Fitting a minibinder to a Burkholderia TPR repeat-containing protein

The site on this TPR repeat-containing protein from Burkholderia posed a mixed chemical problem. A helical surface rich in alanine, leucine and isoleucine lay beside a cluster of arginines, so a binder had to accommodate both exposed hydrocarbon and concentrated positive charge. All structures and outcomes described here were computed, and none was measured in an assay.

Target sequence: MKLDPANRLALEATGIAAIRRNRPDAAVGIFEGMNRAYPDDAHVIANLAVAYRRTGRIDDAMQLYRRVKTLNPPLAQWLYDEELEGVATP

Starting 84-residue minibinder: SVKVSDLLDEEQKEIFNEAADELIEFFKNNPFLKEILDQLEGESKEDIFIKLLQYLHKILGPNPHEIADPEEAEEAVEEYFKKQ

Computed backbone of the complex, before any changes:
């Protein structure tokens, strides 16, 4: 599914709001849909990784972190420092 | 054109509406932003939400994580209008 820029912006804002409101399962749904539409967008991938971590899906979050690290290393550093440090060990 | 609400399940629609209400309140309570909101009178909440997000994106730049944090968003808006 391809989204126009306005709808992408609204979906992103809604997914971020879900995380901030401690409803990360809802954020997973939104960002998985966005990831299907934009499979190489590092910001979408990073947001999905946050949602996965917040729902306890640590291995999924780490897999996405590795993709962000390839695509946008500074963003990957932010993601690691803010969400994955301390939970990234086996 | 597809409406954003048509892409969302029931819980996600609830969050969408809550986020929209919060953004509308943010615009209402900021003297620099209220005029923008007033120009959208009569439009649907979904269209208002999208247009307010587009406006913030224009003045604060792409991917502004500050929009998700009200305190950071308020500071960024003040910085923008300080330069005007």
């Amino acid at each position: 599914m391809k989204l126009d820029p306005a709808n992408r912006l609204a979906l992103e804002a809604t997914g971020i709001a879900a995380i901030r409101r401690n409803r990360p399962d809802a954020a997973v749904g939104i960002f998985e849909g966005m990831n299907r539409a934009y499979p190489d967008d590092a910001h979408v991938i990073a947001n999905l990784a946050v949602a996965y971590r917040r729902t306890g899906r640590i291995d999924d979050a780490m897999q996405l972190y590795r993709r962000v690290k390839t695509l946008n290393p500074p963003l990957a550093q932010w993601l690691y420092d803010e969400e994955l440090e301390g939970v990234a060990t086996p | 054109s597809v409406k954003v609400s048509d892409l969302l399940d029931e819980e996600q629609k609830e969050i969408f509406n809550e986020a929209a209400d919060e953004l509308i309140e943010f615009f209402k309570n900021n003297p620099f932003l209220k005029e923008i909101l007033d120009q959208l009178e009569g439009e649907s909440k979904e269209d208002i939400f999208i247009k307010l997000l587009q406006y913030l994106h224009k003045i604060l730049g792409p991917n502004p994580h500050e929009i998700a944090d009200p305190e950071e968003a308020e500071e960024a808006v003040e910085e923008y209008f300080k330069k005007q």

Initially, binder Val4, Leu8, Ile15, Ile50 and Leu53 covered the nonpolar surface, while glutamates on the binder's first helix paired with target Arg20, Arg21 and Arg23. Each candidate carried several swaps and was compared with its parent, the best design up to that point.

The first candidate changed leucine 7 to tyrosine, leucine 53 to proline and proline 70 to leucine, and ranked far lower. In the binder's third helix, Leu53 had covered target Leu9, Ala10 and Ala13, whereas proline only grazed Leu9 and may have distorted the helix. New packing of binder Tyr7 on target Met1 and Leu3 did not compensate.

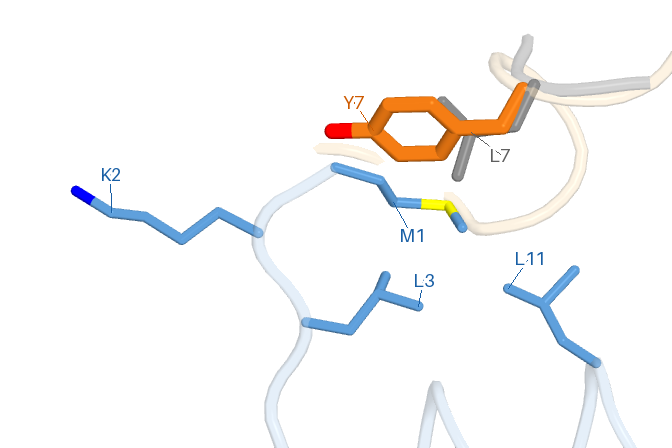
Leucine 7 to tyrosine is shown near target Met1, Leu3 and Leu11, with the old side chain gray, the new one orange and target residues blue. Dashes in these pictures mark polar contacts in a single prediction; the discussion ignores those that don't recur across predictions.

Changing valine 2 to methionine, leucine 8 to arginine and glutamine 12 to asparagine was computed to be strongly unfavorable. The binder's loop residue Leu8 had rested against target Leu11 and Ile30, where charged arginine found no stable contact. The shorter Asn12 lost the hydrogen bond to the target's Ala26 backbone, while binder position 2 kept its backbone bond to target Asn7.

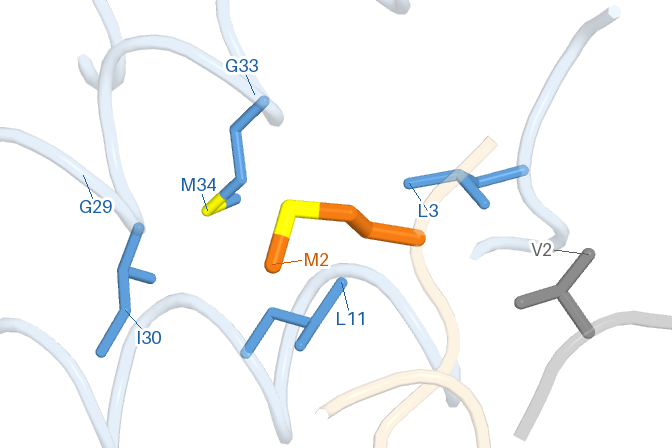
Valine 2 to methionine is shown with target Leu3, Leu11 and Ile30, the old binder overlaid on the new pose.

A candidate with glutamine 12 to methionine and phenylalanine 49 to arginine ranked far below the parent. Methionine still touched target Ile30 but could not keep the hydrogen bond to Ala26. Binder Arg49 bonded to target Thr14, yet brought a charge to a largely nonpolar surface, probably at a cost.

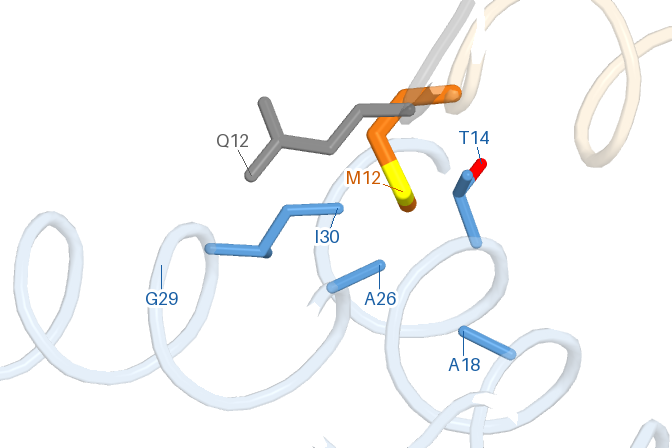
Glutamine 12 to methionine is shown with target Ala26, Gly29 and Ile30.

Swapping glutamate 18 to phenylalanine and proline 70 to alanine left the ranking about level, and the parent was kept. Binder Phe18 lay against target Arg21 without glutamate's salt bridges to Arg21 and Arg23, and binder Glu22 lost its bridges too. These charge pairs therefore seemed replaceable, perhaps by packing.

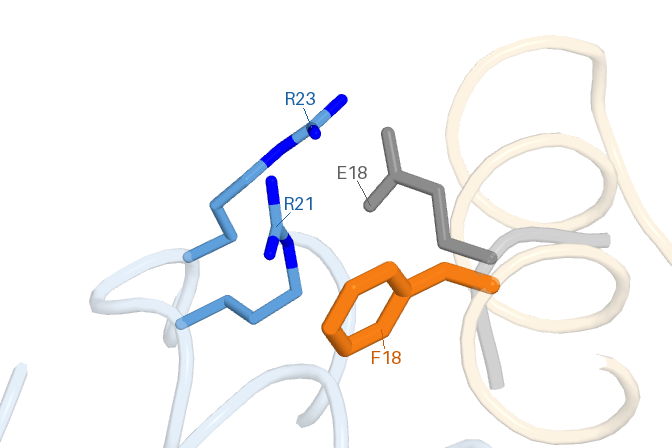
Glutamate 18 to phenylalanine is shown with target Arg21 and Arg23.

Glutamate 14 to glutamine with alanine 68 to glutamine was computed to be roughly neutral. The binder gave up a salt bridge from position 14 to target Arg23 and a backbone hydrogen bond from position 68 to target Arg20. Both glutamines made only glancing contacts, suggesting that neither original interaction was essential.

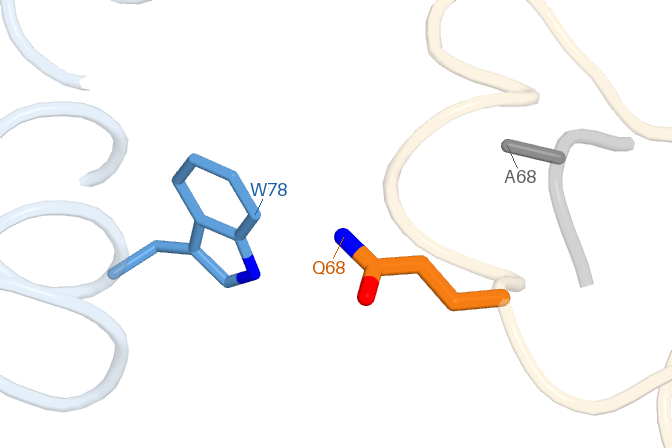
Alanine 68 to glutamine is shown with target Trp78, the old binder overlaid on the new pose.

With leucine 7 to alanine and leucine 53 to proline, the next candidate ranked much lower. Binder Ala7 reached target Met1, but Pro53 held only target Leu9, giving up Ala10 and Ala13. The binder's opening loop also lost contacts. Proline lacks the amide hydrogen that a helix needs, and its presence alongside different swaps in similarly poor candidates made it the likely cause.

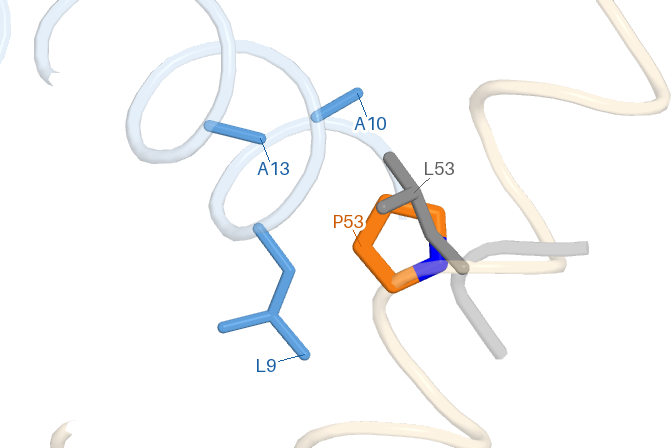
Leucine 53 to proline is shown with target Leu9, Ala10 and Ala13.

The combination of glutamate 18 to arginine, glutamate 22 to glutamine and glutamine 54 to isoleucine was computed to be highly unfavorable. Binder Arg18 placed a positive charge beside target Arg21, and Gln22 offered a hydrogen bond in place of salt bridges. Binder position 54 stayed peripheral. Since losing these bridges had been tolerated earlier, repulsion was the more plausible explanation.

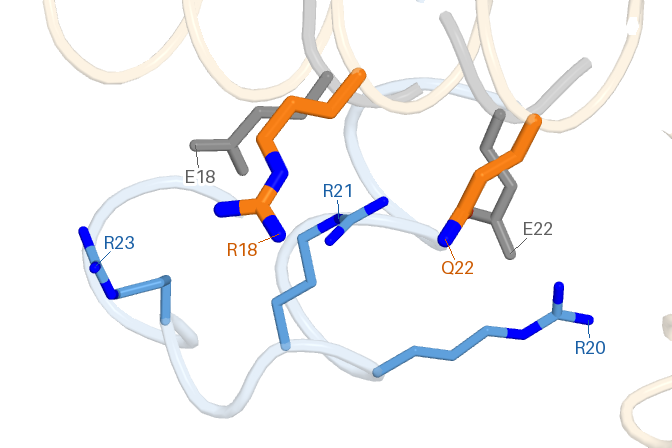
Glutamate 18 to arginine and glutamate 22 to glutamine are shown with target Arg20, Arg21 and Arg23.

Isoleucine 15 to glutamine, paired with histidine 65 to leucine, ranked lower. Binder Ile15 had spanned target Thr14, Ala17, Ala18 and Arg23. Glutamine gained hydrogen bonds to target Arg21 but left Thr14 and Ala17, and neighboring contacts loosened. Those losses apparently outweighed the new packing of binder Leu65 against target Ile16 and Trp78.

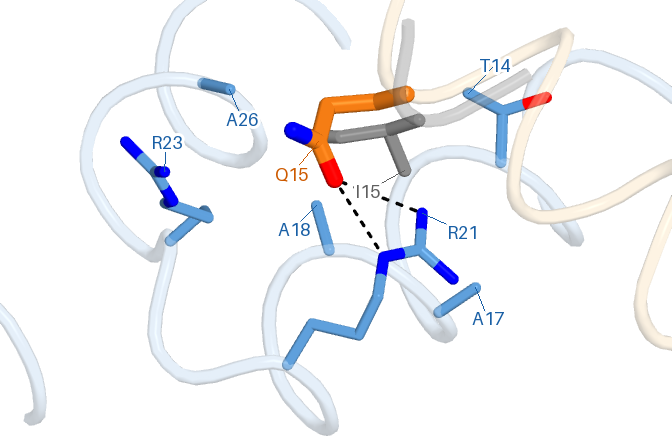
Isoleucine 15 to glutamine is shown with target Thr14, Ala17, Ala18 and Arg21.

Changing glutamate 18 to leucine and leucine 53 to lysine was computed to be unfavorable. Binder Leu18 touched target Arg21 without salt bridges, much as the tolerated phenylalanine had. Suspicion thus fell on binder Lys53, which brought charge to the nonpolar patch and kept target Ala13 while losing Leu9 and Ala10.

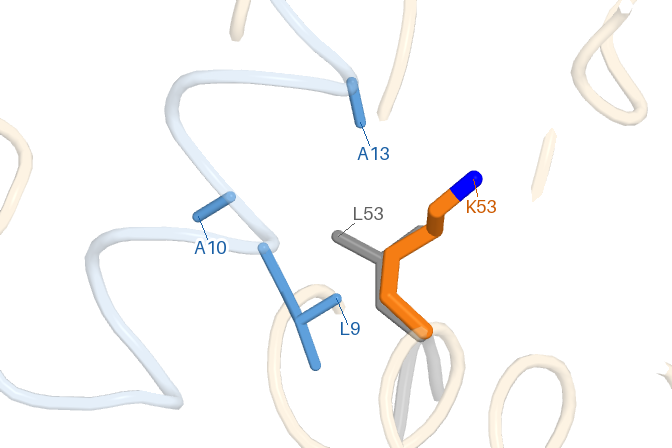
Leucine 53 to lysine is shown with target Leu9, Ala10 and Ala13.

A candidate carrying alanine 19 to tyrosine and histidine 65 to arginine ranked alongside the parent, which remained the starting design. The larger binder Tyr19 reached target Ala13 and Ala17. Binder Arg65 met target Trp78 but approached the like charge of Arg20, so added packing and repulsion may have cancelled.

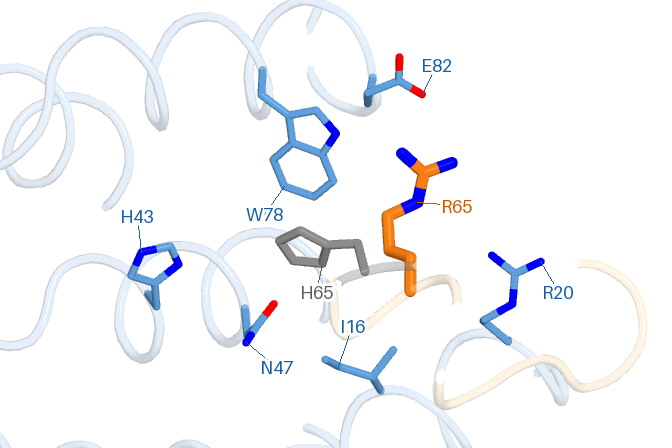
Histidine 65 to arginine is shown with target Arg20, Asn47 and Trp78.

Phenylalanine 16 to methionine with alanine 68 to tyrosine ranked higher, and this candidate became the parent. Flexible Met16 settled against target Thr14, which phenylalanine had only brushed. On the binder's fourth helix, Tyr68 kept the backbone bond to target Arg20, extended over Glu12, Ala13 and Ile16, and hydrogen bonded to Glu12. Broader coverage probably helped, although neither swap was tested alone.

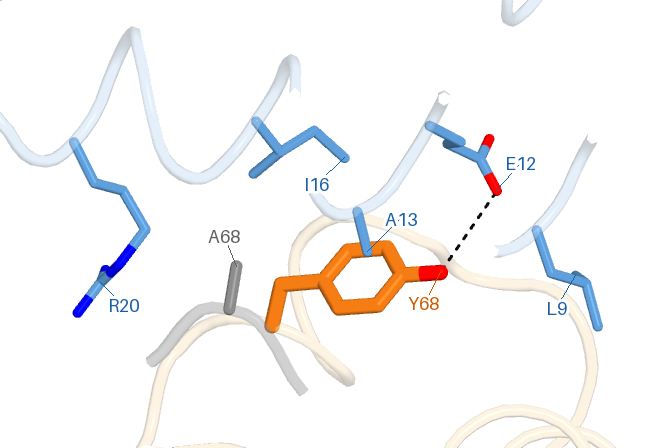
Alanine 68 to tyrosine is shown with target Glu12, Ala13, Ile16 and Arg20.

Swapping glutamate 18 to tryptophan, proline 62 to aspartate and isoleucine 67 to leucine was computed to be favorable, and all three were carried forward. Binder Trp18 gave up salt bridges and lay across target Ala17 and Arg21. Previously unengaged binder positions also joined in, Asp62 through a backbone hydrogen bond to target His43 and Leu67 by packing against target Ile16. Any of these could have contributed.

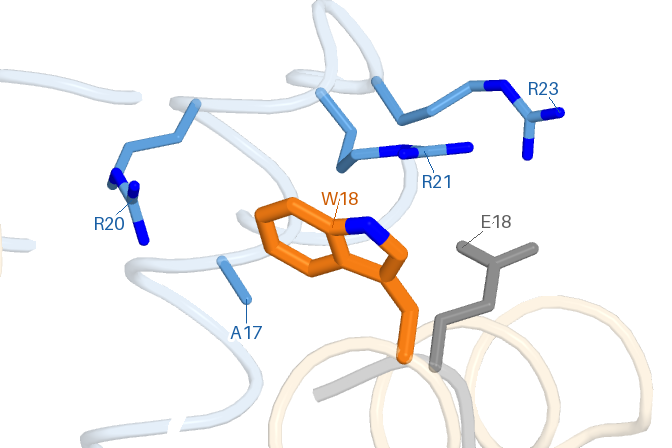
Glutamate 18 to tryptophan is shown with target Ala17, Arg21 and Arg23.

Returning tryptophan 18 to glutamate while changing proline 64 to threonine made little difference to the ranking, so the parent stayed. Binder Glu18 recovered its bridges to target Arg21 and Arg23, and Thr64 exchanged packing on target His43 for a hydrogen bond to Glu12. Charge pairing and aromatic packing appeared to be comparable options at binder position 18.

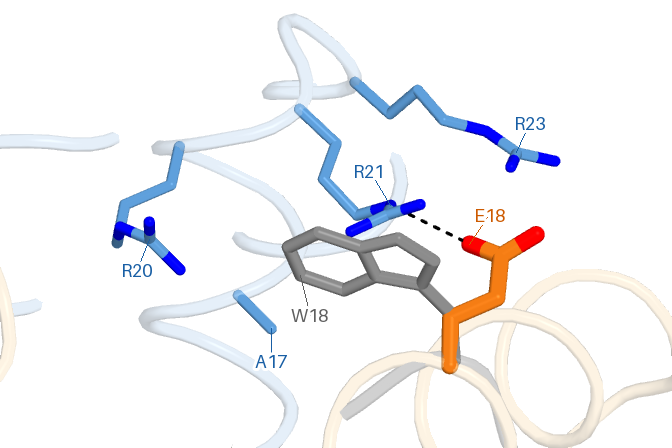
Tryptophan 18 to glutamate is shown with target Ala17, Arg21 and Arg23.

A related candidate combined tryptophan 18 to glutamate, proline 64 to threonine and glutamate 72 to lysine, and was computed to be about neutral. The same bridges returned, while binder Thr64 now bonded to target His43. Binder position 72 made no lasting contact with either charge, which probably explained why the reversal was tolerated.

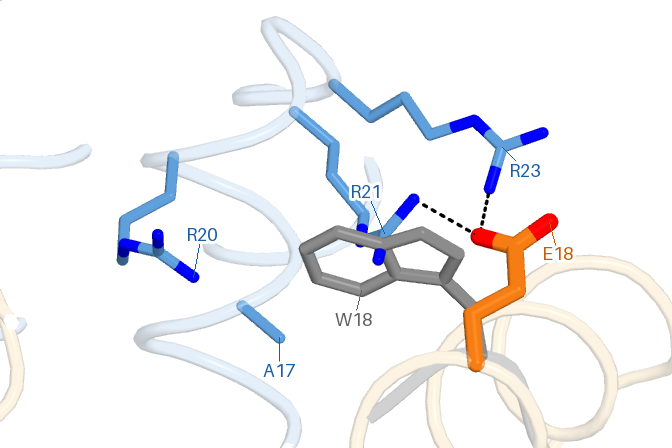
Tryptophan 18 to glutamate is shown with target Ala17, Arg20, Arg21 and Arg23.

Changing leucine 7 to phenylalanine, leucine 8 to asparagine and phenylalanine 49 to aspartate gave a candidate that ranked far lower. It could not be placed reliably on the target, so its contacts offered no explanation. In the parent, Leu8 had covered target Ile30 and Phe49 had covered target Ala10 and Ala13, surfaces that polar replacements would be expected to suit poorly.

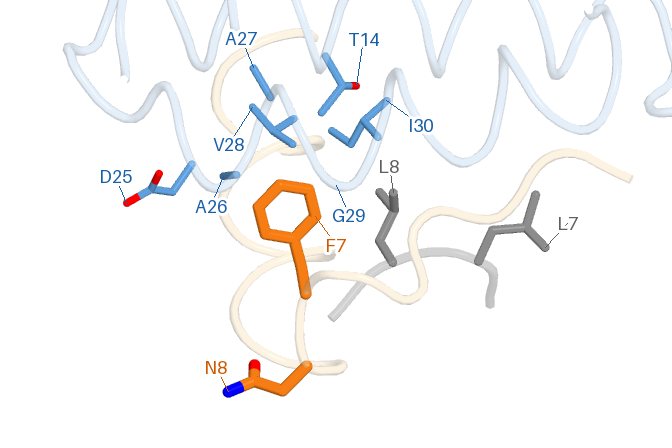
Leucine 7 to phenylalanine and leucine 8 to asparagine are shown with target Ala26, Gly29 and Ile30, the candidate overlaid on the parent's pose.

Tryptophan 18 to glutamine with leucine 67 to valine was computed to be unfavorable. Binder Gln18 hydrogen bonded to target Arg21 but left Ala17, while Val67 still touched target Ile16. Nearby, binder Asp62 lost its bond to target His43, and binder Tyr68 withdrew from target Ile19. The shorter, beta-branched valine may have unsettled this region, though its effect was not isolated.

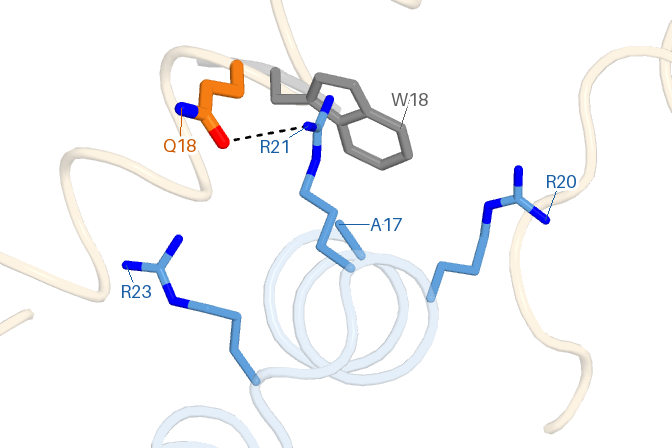
Tryptophan 18 to glutamine is shown with target Ala17, Arg20 and Arg21.

With aspartate 62 to proline and proline 64 to valine, the ranking was essentially unchanged and the parent was retained. Both binder positions kept their contacts with target His43, a backbone hydrogen bond at 62 and packing at 64. The aspartate side chain therefore seemed unnecessary.

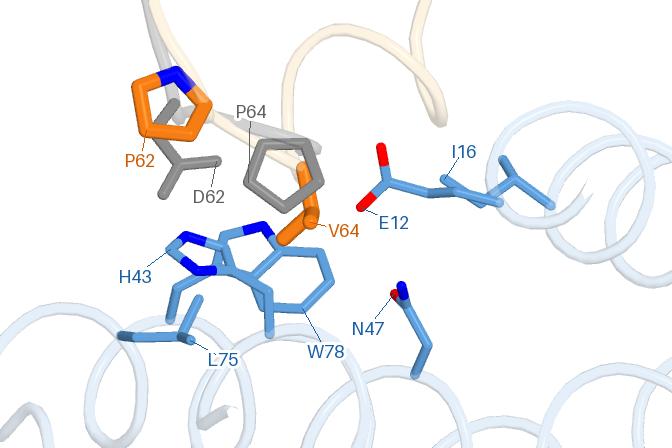
Aspartate 62 to proline and proline 64 to valine are shown with target His43, Asn47 and Trp78.

The best design overall carried Met16, Trp18, Asp62, Leu67 and Tyr68. It ranked far higher than the starting design, and its interface was predicted with confidence.

Final sequence: SVKVSDLLDEEQKEIMNWAADELIEFFKNNPFLKEILDQLEGESKEDIFIKLLQYLHKILGDNPHELYDPEEAEEAVEEYFKKQ

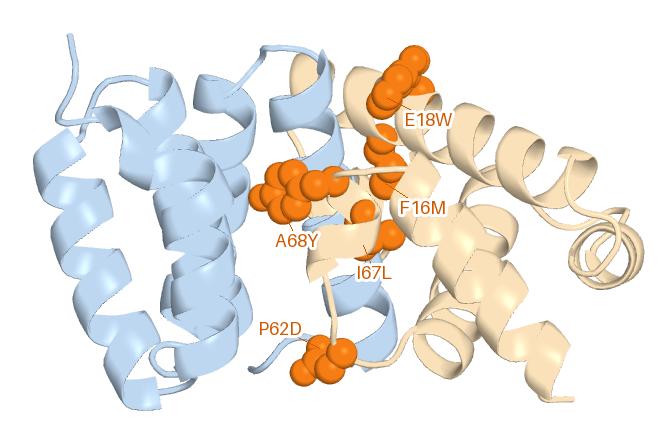
The whole final complex is shown with the target pale blue, the binder pale orange and the side chains that differ from the start as orange spheres.

The predictions favored broad nonpolar coverage of the target's helices. Binder Phe49 and Leu53 served the patch around target Ala10 and Ala13, while binder Ile15 and Met16 served the area around target Thr14. Binder Leu8 and Gln12 met target Ile30, the glutamine also bonding to the backbone of target Ala26. Large side chains at binder positions 67 and 68 extended this surface over target Ile16, with the final Tyr68 also reaching target Ile19, Val50 and Trp78 and hydrogen bonding to Asn47.

Beside the target's arginines, the predictions accepted either glutamate or an aromatic ring at binder position 18, and individual salt bridges appeared dispensable. They disfavored candidates with positive charge at that position, proline or lysine at 53, polar or charged replacements at 8, 15 or 49, or a side chain at 12 that lost the hydrogen bond. Each of these preferences was inferred from swaps made in combination.